Client: A tryptophan sits on a face of strands in my target, a DUF4279 domain-containing protein, with charged loops nearby. What suits that site?

Target: MTKSTVCVYFLISGDRLNPEDVTEKLAIQPTKYWVKGDPIPEKKRFRIDSCWLLSTGDEEFLDVGEQLGKILTLLQGKKKVLVKLADEYELDYQFNIVIKIEEGVKPAINLDKTMIKELDELKAGLDIDLYIYS

Starting nanobody: QLQLVESGGGLVQPGGSLRLSCEASGSISGIYRMAWYRQAPGKQRELVAWISRRGRTGYADSVKGRFTISRDNAKNTVYLQMNSLRPEDTAIYYCAALVLEDLDSDIHWGKGTPVTVSS

Structure prediction before any mutation:
């Protein structure tokens, strides 16, 4: 990594999560998923929870709102389904913003009222993971 | 480096109460769930209670109605209120954090705090 990057992902987590059902009902292919009890490749351990992840990937954009907007656009029209899934499977929703800073080059972090409202309607948390490299 | 520091364990009589605390410090980014586990001598470590970032909670059947997990986000601290304690609750209680990093999850453990329930 020679340039700063921003990655945003939407995390669905829970012990009773059914990733195949989520994928089918959202009609969205996840970037990665696992189910509690799945073996972890190259390790002698098993998954202790279930997760479904949708990611933008690392981008050299310096605008967090743009990256979050991409995920929110994919979820447009899916709020009722997501609320139903959370109730059925006791799921938690979270947006993660991963910022990797190189050479002190910082992204803009701006979340407008529309984005904040969409996160609240999903009952989703927001977390910012900041990695500062010299 | 994520650090989890438990406190509040000790000796208590049956029917008594204890409140465990777990303070997270250091690299706390990426935590999406905190939990309490316990391990009695000769037994496997078992989940006691968990709390998500949104405040959803879950409990093992053996502790439902007696234990309450809660969090204080301002202090990065998770609590386990243990009421109506029984001898079978005797164990080392471990704080755990599930952390998401590079689209994968990992679990971080505290060092544990012993709880003894005996007459």
């Amino acid at each position: 990594m020679t340039k700063s990057t921003v990655c945003v992902y939407f995390l669905i987590s829970g012990d009773r999560l059914n990733p195949e059902d989520v994928t089918e009902k959202l009609a969205i292919q996840p970037t990665k998923y696992w189910v509690k009890g799945d073996p972890i490749p190259e390790k002698k351990r098993f998954r202790i929870d279930s997760c479904w992840l949708l990611s933008t990937g690392d981008e050299e954009f310096l605008d967090v709102g743009e990256q979050l907007g991409k995920i929110l656009t994919l979820l447009q029209g899916k709020k009722k389904v997501l609320v139903k899934l959370a109730d059925e499977y006791e799921l938690d929703y979270q947006f993660n913003i991963v910022i990797k800073i190189e050479e002190g080059v910082k992204p803009a972090i701006n979340l407008d009222k529309t984005m904040i409202k969409e996160l609240d309607e999903l009952k989703a948390g927001l977390d910012i993971d900041l990695y500062i490299y010299s | 480096q994520l650090q989890l520091v438990e406190s509040g364990g000790g000796l208590v009589q049956p029917g008594g109460s204890l409140r465990l605390s777990c303070e997270a410090s250091g690299s706390i980014s990426g935590i999406y769930r905190m939990a309490w586990y316990r391990q009695a001598p000769g037994k496997q470590r078992e989940l006691v209670a968990w709390i998500s970032r949104r405040g959803r909670t879950g409990y093992a059947d053996s502790v439902k109605g007696r234990f309450t997990i809660s969090r204080d986000n301002a202090k990065n601290t998770v609590y386990l209120q243990m009421n109506s304690l029984r001898p079978e609750d005797t164990a080392i209680y471990y704080c755990a954090a599930l952390v998401l990093e590079d689209l994968d999850s990992d679990i971080h453990w505290g060092k544990g705090t012993p709880v003894t329930v005996s007459s």

Consultant: Every structure and outcome here is predicted rather than measured. Numbering is sequential along each chain, not by an antibody scheme. The binder's CDR1 and CDR2 meet several target aspartates, while CDR3 covers that tryptophan, Trp34, and reaches basic residues. Each variant is compared with the reference, the best design so far.

Client: Does the variant with Ser29Lys, Arg54Tyr, Leu103Tyr and Ile107Met hold the target more tightly?

Consultant: Seemingly not; its predicted grip stays similar. Tyr103 adds target Cys7 and Leu53 and a hydrogen bond to Ser55, but salt bridges to target Asp92 and Lys100 disappear. Gains and losses may cancel.

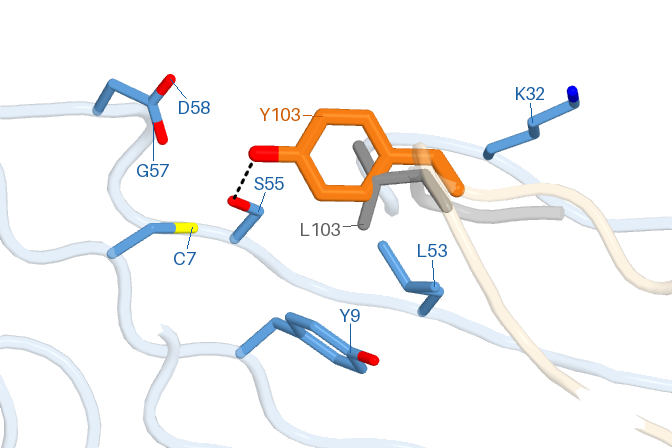
Leu103Tyr near target Cys7, Tyr9, Leu53 and Ser55, with the old side chain gray, the new orange and target residues blue. Each close-up shows one of several predicted models, with close polar atoms joined by dashes; the text goes by what most predictions agree on, which may be fewer bonds.

Client: Is the Ser52Ala variant a weaker or stronger partner?

Consultant: Neither, by prediction. Alanine still touches target Asp92, so serine's hydrogen bond there seems dispensable.

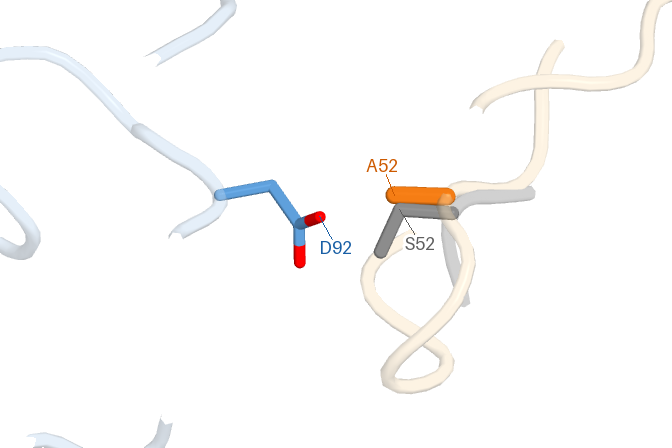
Ser52Ala beside target Asp92.

Client: Would Gly30Ile, Arg33Gly, Ser52Asp and Asp104Gly raise or lower binding?

Consultant: Lower it sharply, the prediction says. No reliable pose emerges, so causes are inferred: the edits remove salt bridges to target Asp15, Lys32 and Arg47, put negative charge beside Asp92, and may crowd Asp127 and Asp129.

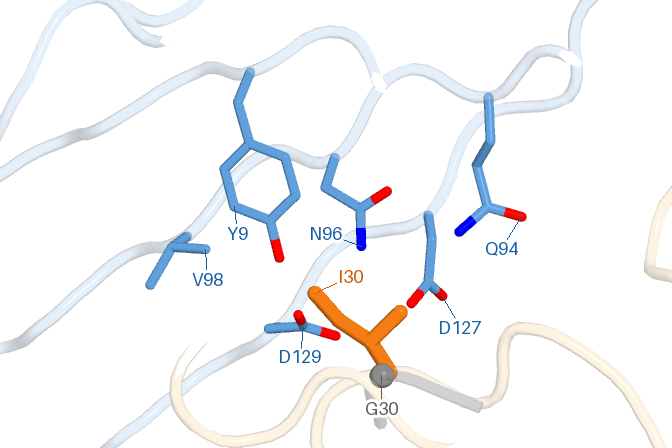
Gly30Ile, laid onto the earlier pose, near target Asp127 and Asp129.

Client: Would Arg56Tyr, Leu103Tyr, Asp104Gly and Ser105Met help or hurt?

Consultant: Hurt badly, as modelled, leaving the binder's placement uncertain. Arg56 and Asp104 supply the reference's salt bridges to target Asp92, Lys32 and Arg47. Removing them may matter, but no edit is isolated.

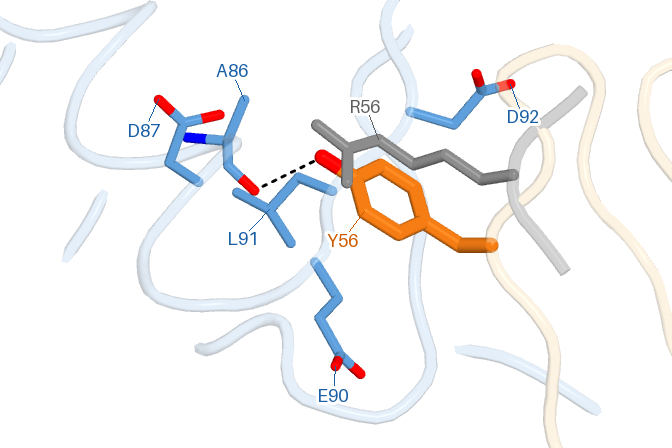
Arg56Tyr near target Glu90, Leu91 and Asp92.

Client: Do Ser29Asn, Arg33Ser, Ser52Asp and Leu98Lys bring stronger binding?

Consultant: No, predicted binding weakens greatly, with no dependable pose. Plausibly, lysine suits target Ile48 less than leucine does, aspartate repels target Asp92, and the salt bridge to Asp15 is missed.

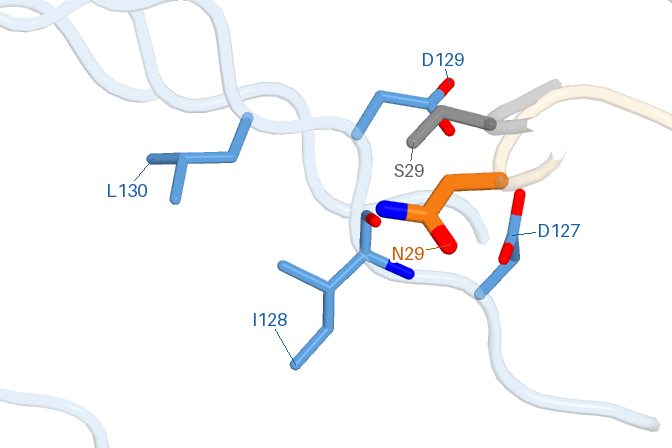
Ser29Asn, laid onto the earlier pose, near target Asp129 and Leu130.

Client: Does the variant with Tyr32Val and Asp102Glu hold on more tightly?

Consultant: Seemingly not; its computed grip loosens. Tyr32 lies against target Leu11, Ser13 and Cys51 and hydrogen-bonds to Asp49, whereas valine only grazes Leu11. Glu102 keeps the bridge to target Lys100 but sits near the like-charged Asp58. Either edit could contribute.

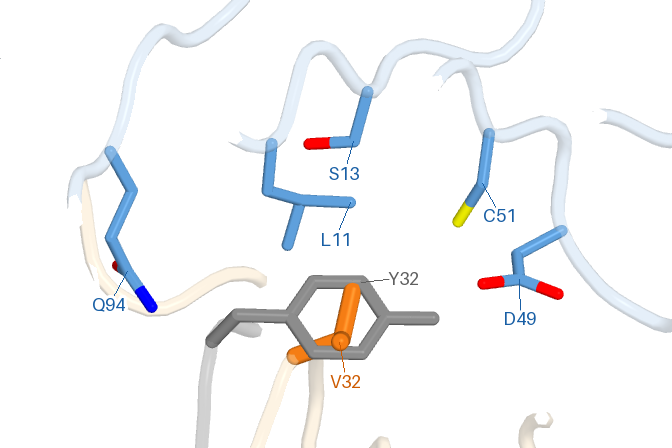
Tyr32Val near target Leu11, Ser13, Asp49 and Cys51.

Client: Is the Leu100Phe variant a weaker or stronger partner?

Consultant: Apparently neither, as modelled. The ring keeps leucine's contacts with target Tyr9, Leu11 and Leu53 and adds Trp34 and Cys51, without evident benefit.

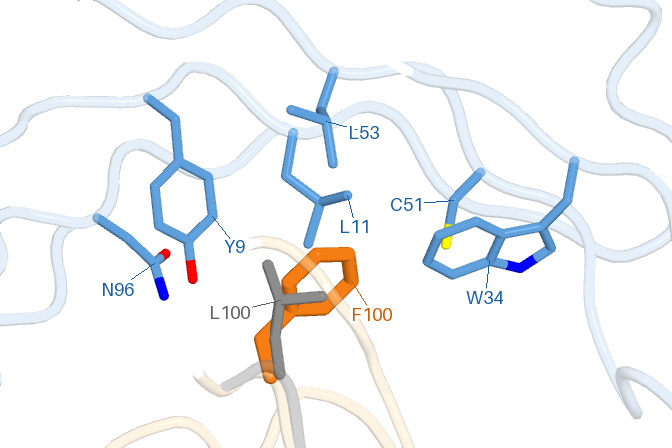
Leu100Phe among target Tyr9, Leu11, Trp34 and Leu53.

Client: Would Tyr32Gly be expected to raise or lower binding?

Consultant: Lower it, most likely, and by a lot. Glycine makes no lasting target contact, and the binder shifts. This lone edit suggests that tyrosine's ring and hydroxyl anchor the pose.

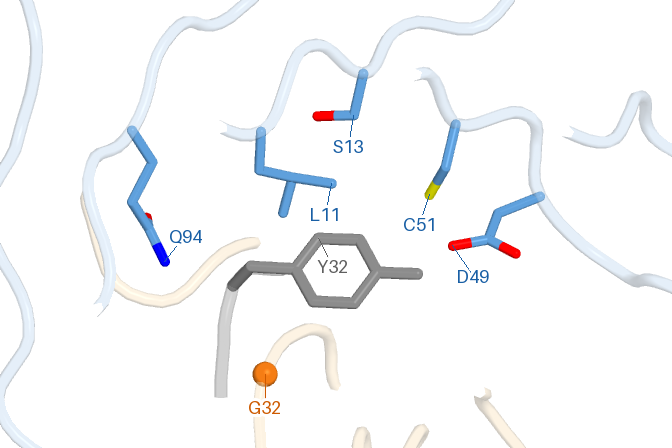
Tyr32Gly near target Leu11, Ser13, Asp49 and Cys51.

Client: Would Arg54His help or hurt?

Consultant: Help, by prediction, and this variant becomes the reference. Arginine reaches target Asp92 and Lys123; histidine instead rests against Gln94, Gly125 and Leu126 and hydrogen-bonds to Asp127. A compact polar ring seems to fit these strands, even though binder Arg56 also loses its salt bridge. Binder Tyr37 gains contact with target Ile48.

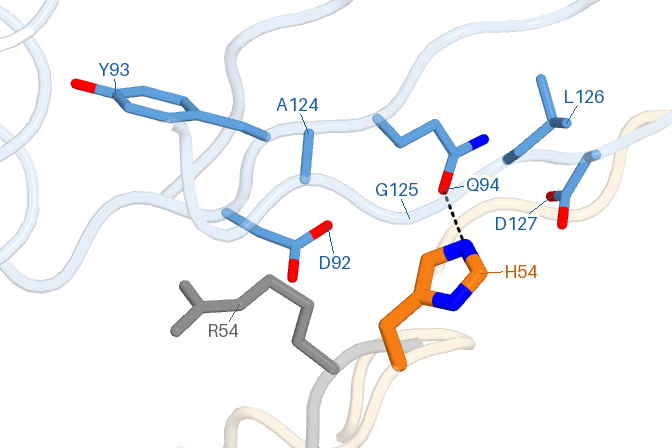
Arg54His near target Asp92, Gln94, Gly125 and Asp127.

Client: Does Leu100Ile bring stronger binding than this reference?

Consultant: No; predicted binding roughly matches it. Isoleucine keeps target Tyr9, Trp34 and Leu53 and adds Leu11. This patch seems to accept various hydrophobic shapes.

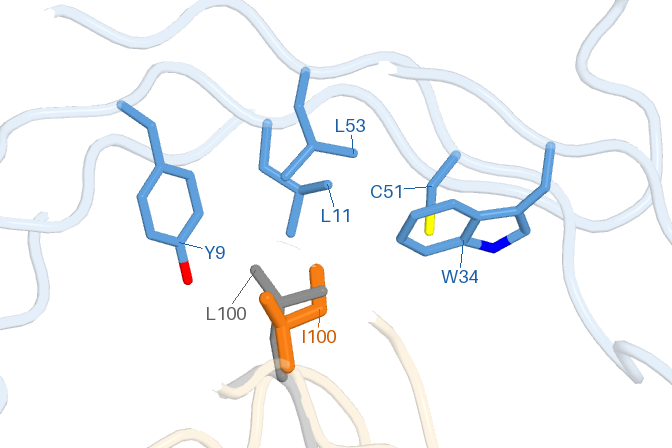
Leu100Ile among target Tyr9, Leu11, Trp34 and Leu53.

Client: Does the Arg56Gln variant hold on more tightly?

Consultant: Seemingly not; its modelled grip stays similar. Glutamine loses the hydrogen bond to target Leu91's backbone but still touches Asp92, so arginine appears optional here.

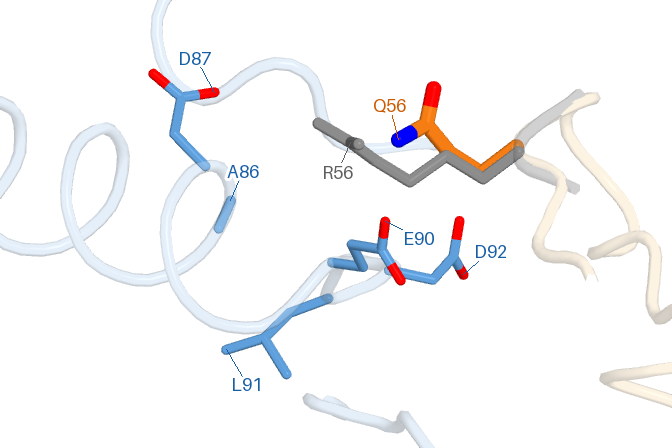
Arg56Gln near target Leu91 and Asp92.

Client: Do Arg53Asn and Asp104Glu make a weaker or stronger partner?

Consultant: Stronger, it appears from the prediction, and both are carried forward. Asn53 replaces a salt bridge to target Asp127 with a hydrogen bond. Glu104 keeps the bridges to target Lys32 and Arg47, while binder Ser105 gains a hydrogen bond to Arg47. The new lengths may fit better, but neither edit can claim the credit alone.

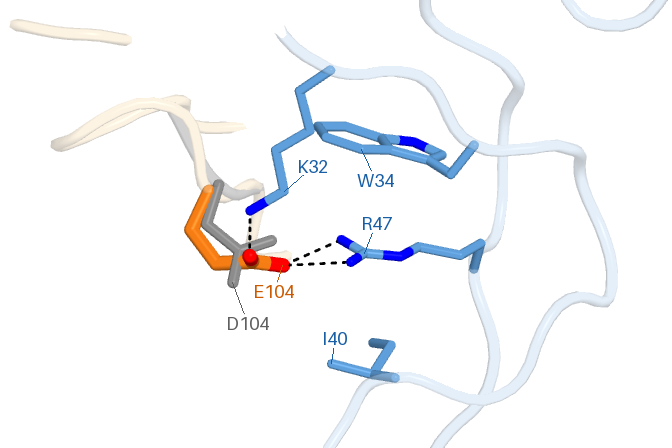
Asp104Glu near target Lys32, Trp34 and Arg47.

Client: Would Trp50Lys, Arg56Gln, Leu100Ile and Glu101Tyr be expected to raise or lower binding?

Consultant: Raise it, most likely, and all four enter the reference. Trp50's contact with target Asp92 gives way to a Lys50 salt bridge with Asp15, while binder Arg33 switches from that aspartate to target Ser13 and Asp49. Tyr101 keeps contact with target Tyr131 and adds a hydrogen bond to Tyr133. Gln56 and Ile100 are each neutral in an earlier reference, which hints at the other two edits without proving it.

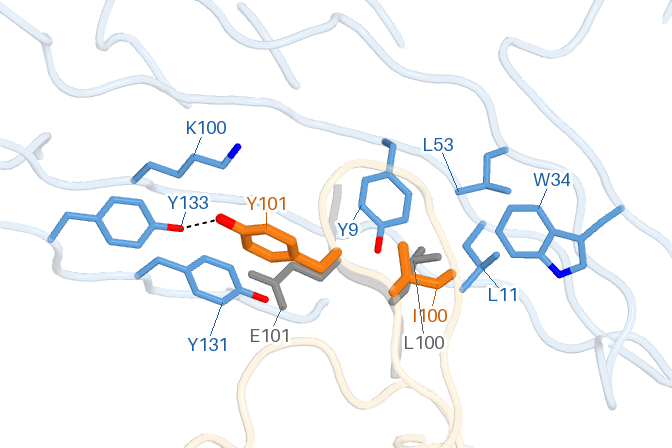
Leu100Ile and Glu101Tyr near target Trp34, Leu53, Tyr131 and Tyr133.

Client: Would Asn53Arg and Glu104Ile help or hurt?

Consultant: Hurt, as computed. Arg53 regains its salt bridge to target Asp127, but Ile104 loses those to Lys32 and Arg47 and scarcely reaches the lysine. Leaving that basic pair without an acid is a plausible cause, though not an isolated one.

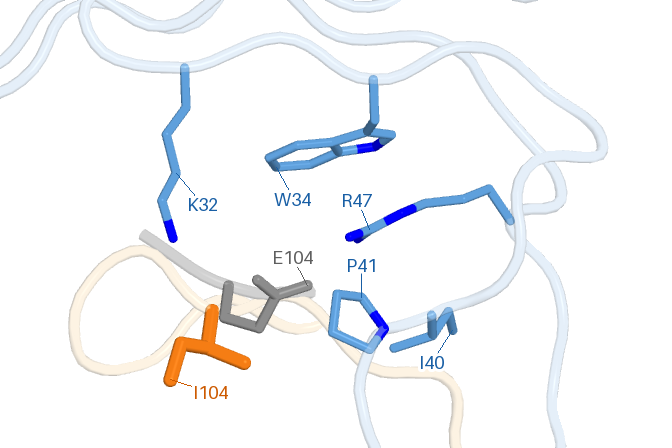
Glu104Ile near target Lys32, Pro41 and Arg47.

Client: Do Tyr32Leu, His54Tyr, Gln56His and Asp102Tyr bring stronger binding?

Consultant: No, predicted binding weakens greatly. Leu32 retains only target Leu11, and Tyr54 hydrogen-bonds to target Gly125's backbone instead of Asp127. New hydrogen bonds from His56 to target Asp92, and from Tyr102 to target Asp58 and Lys100, apparently cannot compensate.

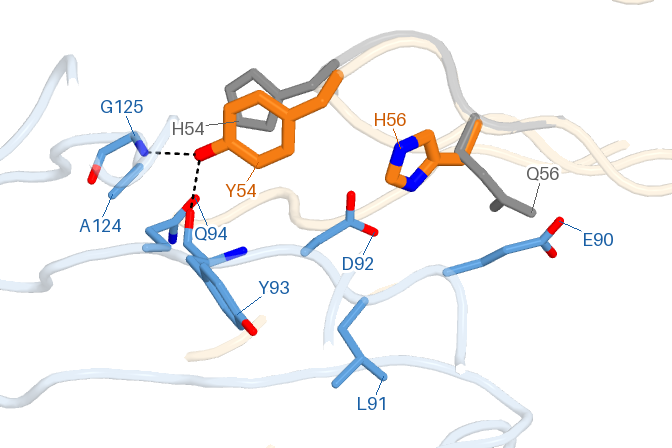
His54Tyr and Gln56His near target Asp92, Gln94 and Gly125, with the old binder laid onto the new pose.

Client: Which design comes out best?

Consultant: The one carrying Trp50Lys, Arg53Asn, Arg54His, Arg56Gln, Leu100Ile, Glu101Tyr and Asp104Glu. It is predicted to bind far better than the start, with a confidently modelled interface.

Final nanobody: QLQLVESGGGLVQPGGSLRLSCEASGSISGIYRMAWYRQAPGKQRELVAKISNHGQTGYADSVKGRFTISRDNAKNTVYLQMNSLRPEDTAIYYCAALVIYDLESDIHWGKGTPVTVSS

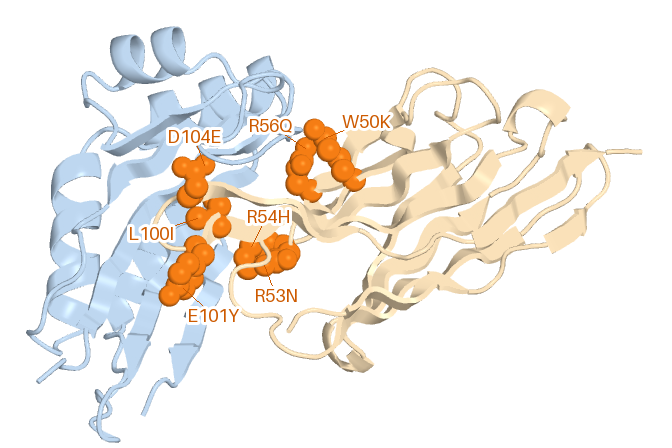
The final complex, with the target pale blue, the binder pale orange and side chains that differ from the start as orange spheres.

Client: So what does this target want from a binder?

Consultant: The predictions most clearly favor binder Tyr32 and His54, rings that each lie against the strands and hydrogen-bond to a target aspartate. On evidence from combined edits, they also favor an acid at binder position 104 facing target Lys32 and Arg47, Lys50 and Arg33 facing target Asp15 and Asp49, Asn53 beside target Asp127, and Tyr101 against target Tyr131.

Binder position 100 accepts leucine, isoleucine or phenylalanine, while 52 tolerates alanine and 56 glutamine. The predictions argue against shrinking Tyr32 and, less directly, against stripping the charge from 33 or 104 or putting an acid at 52. Extra contacts alone do not reliably improve predicted binding.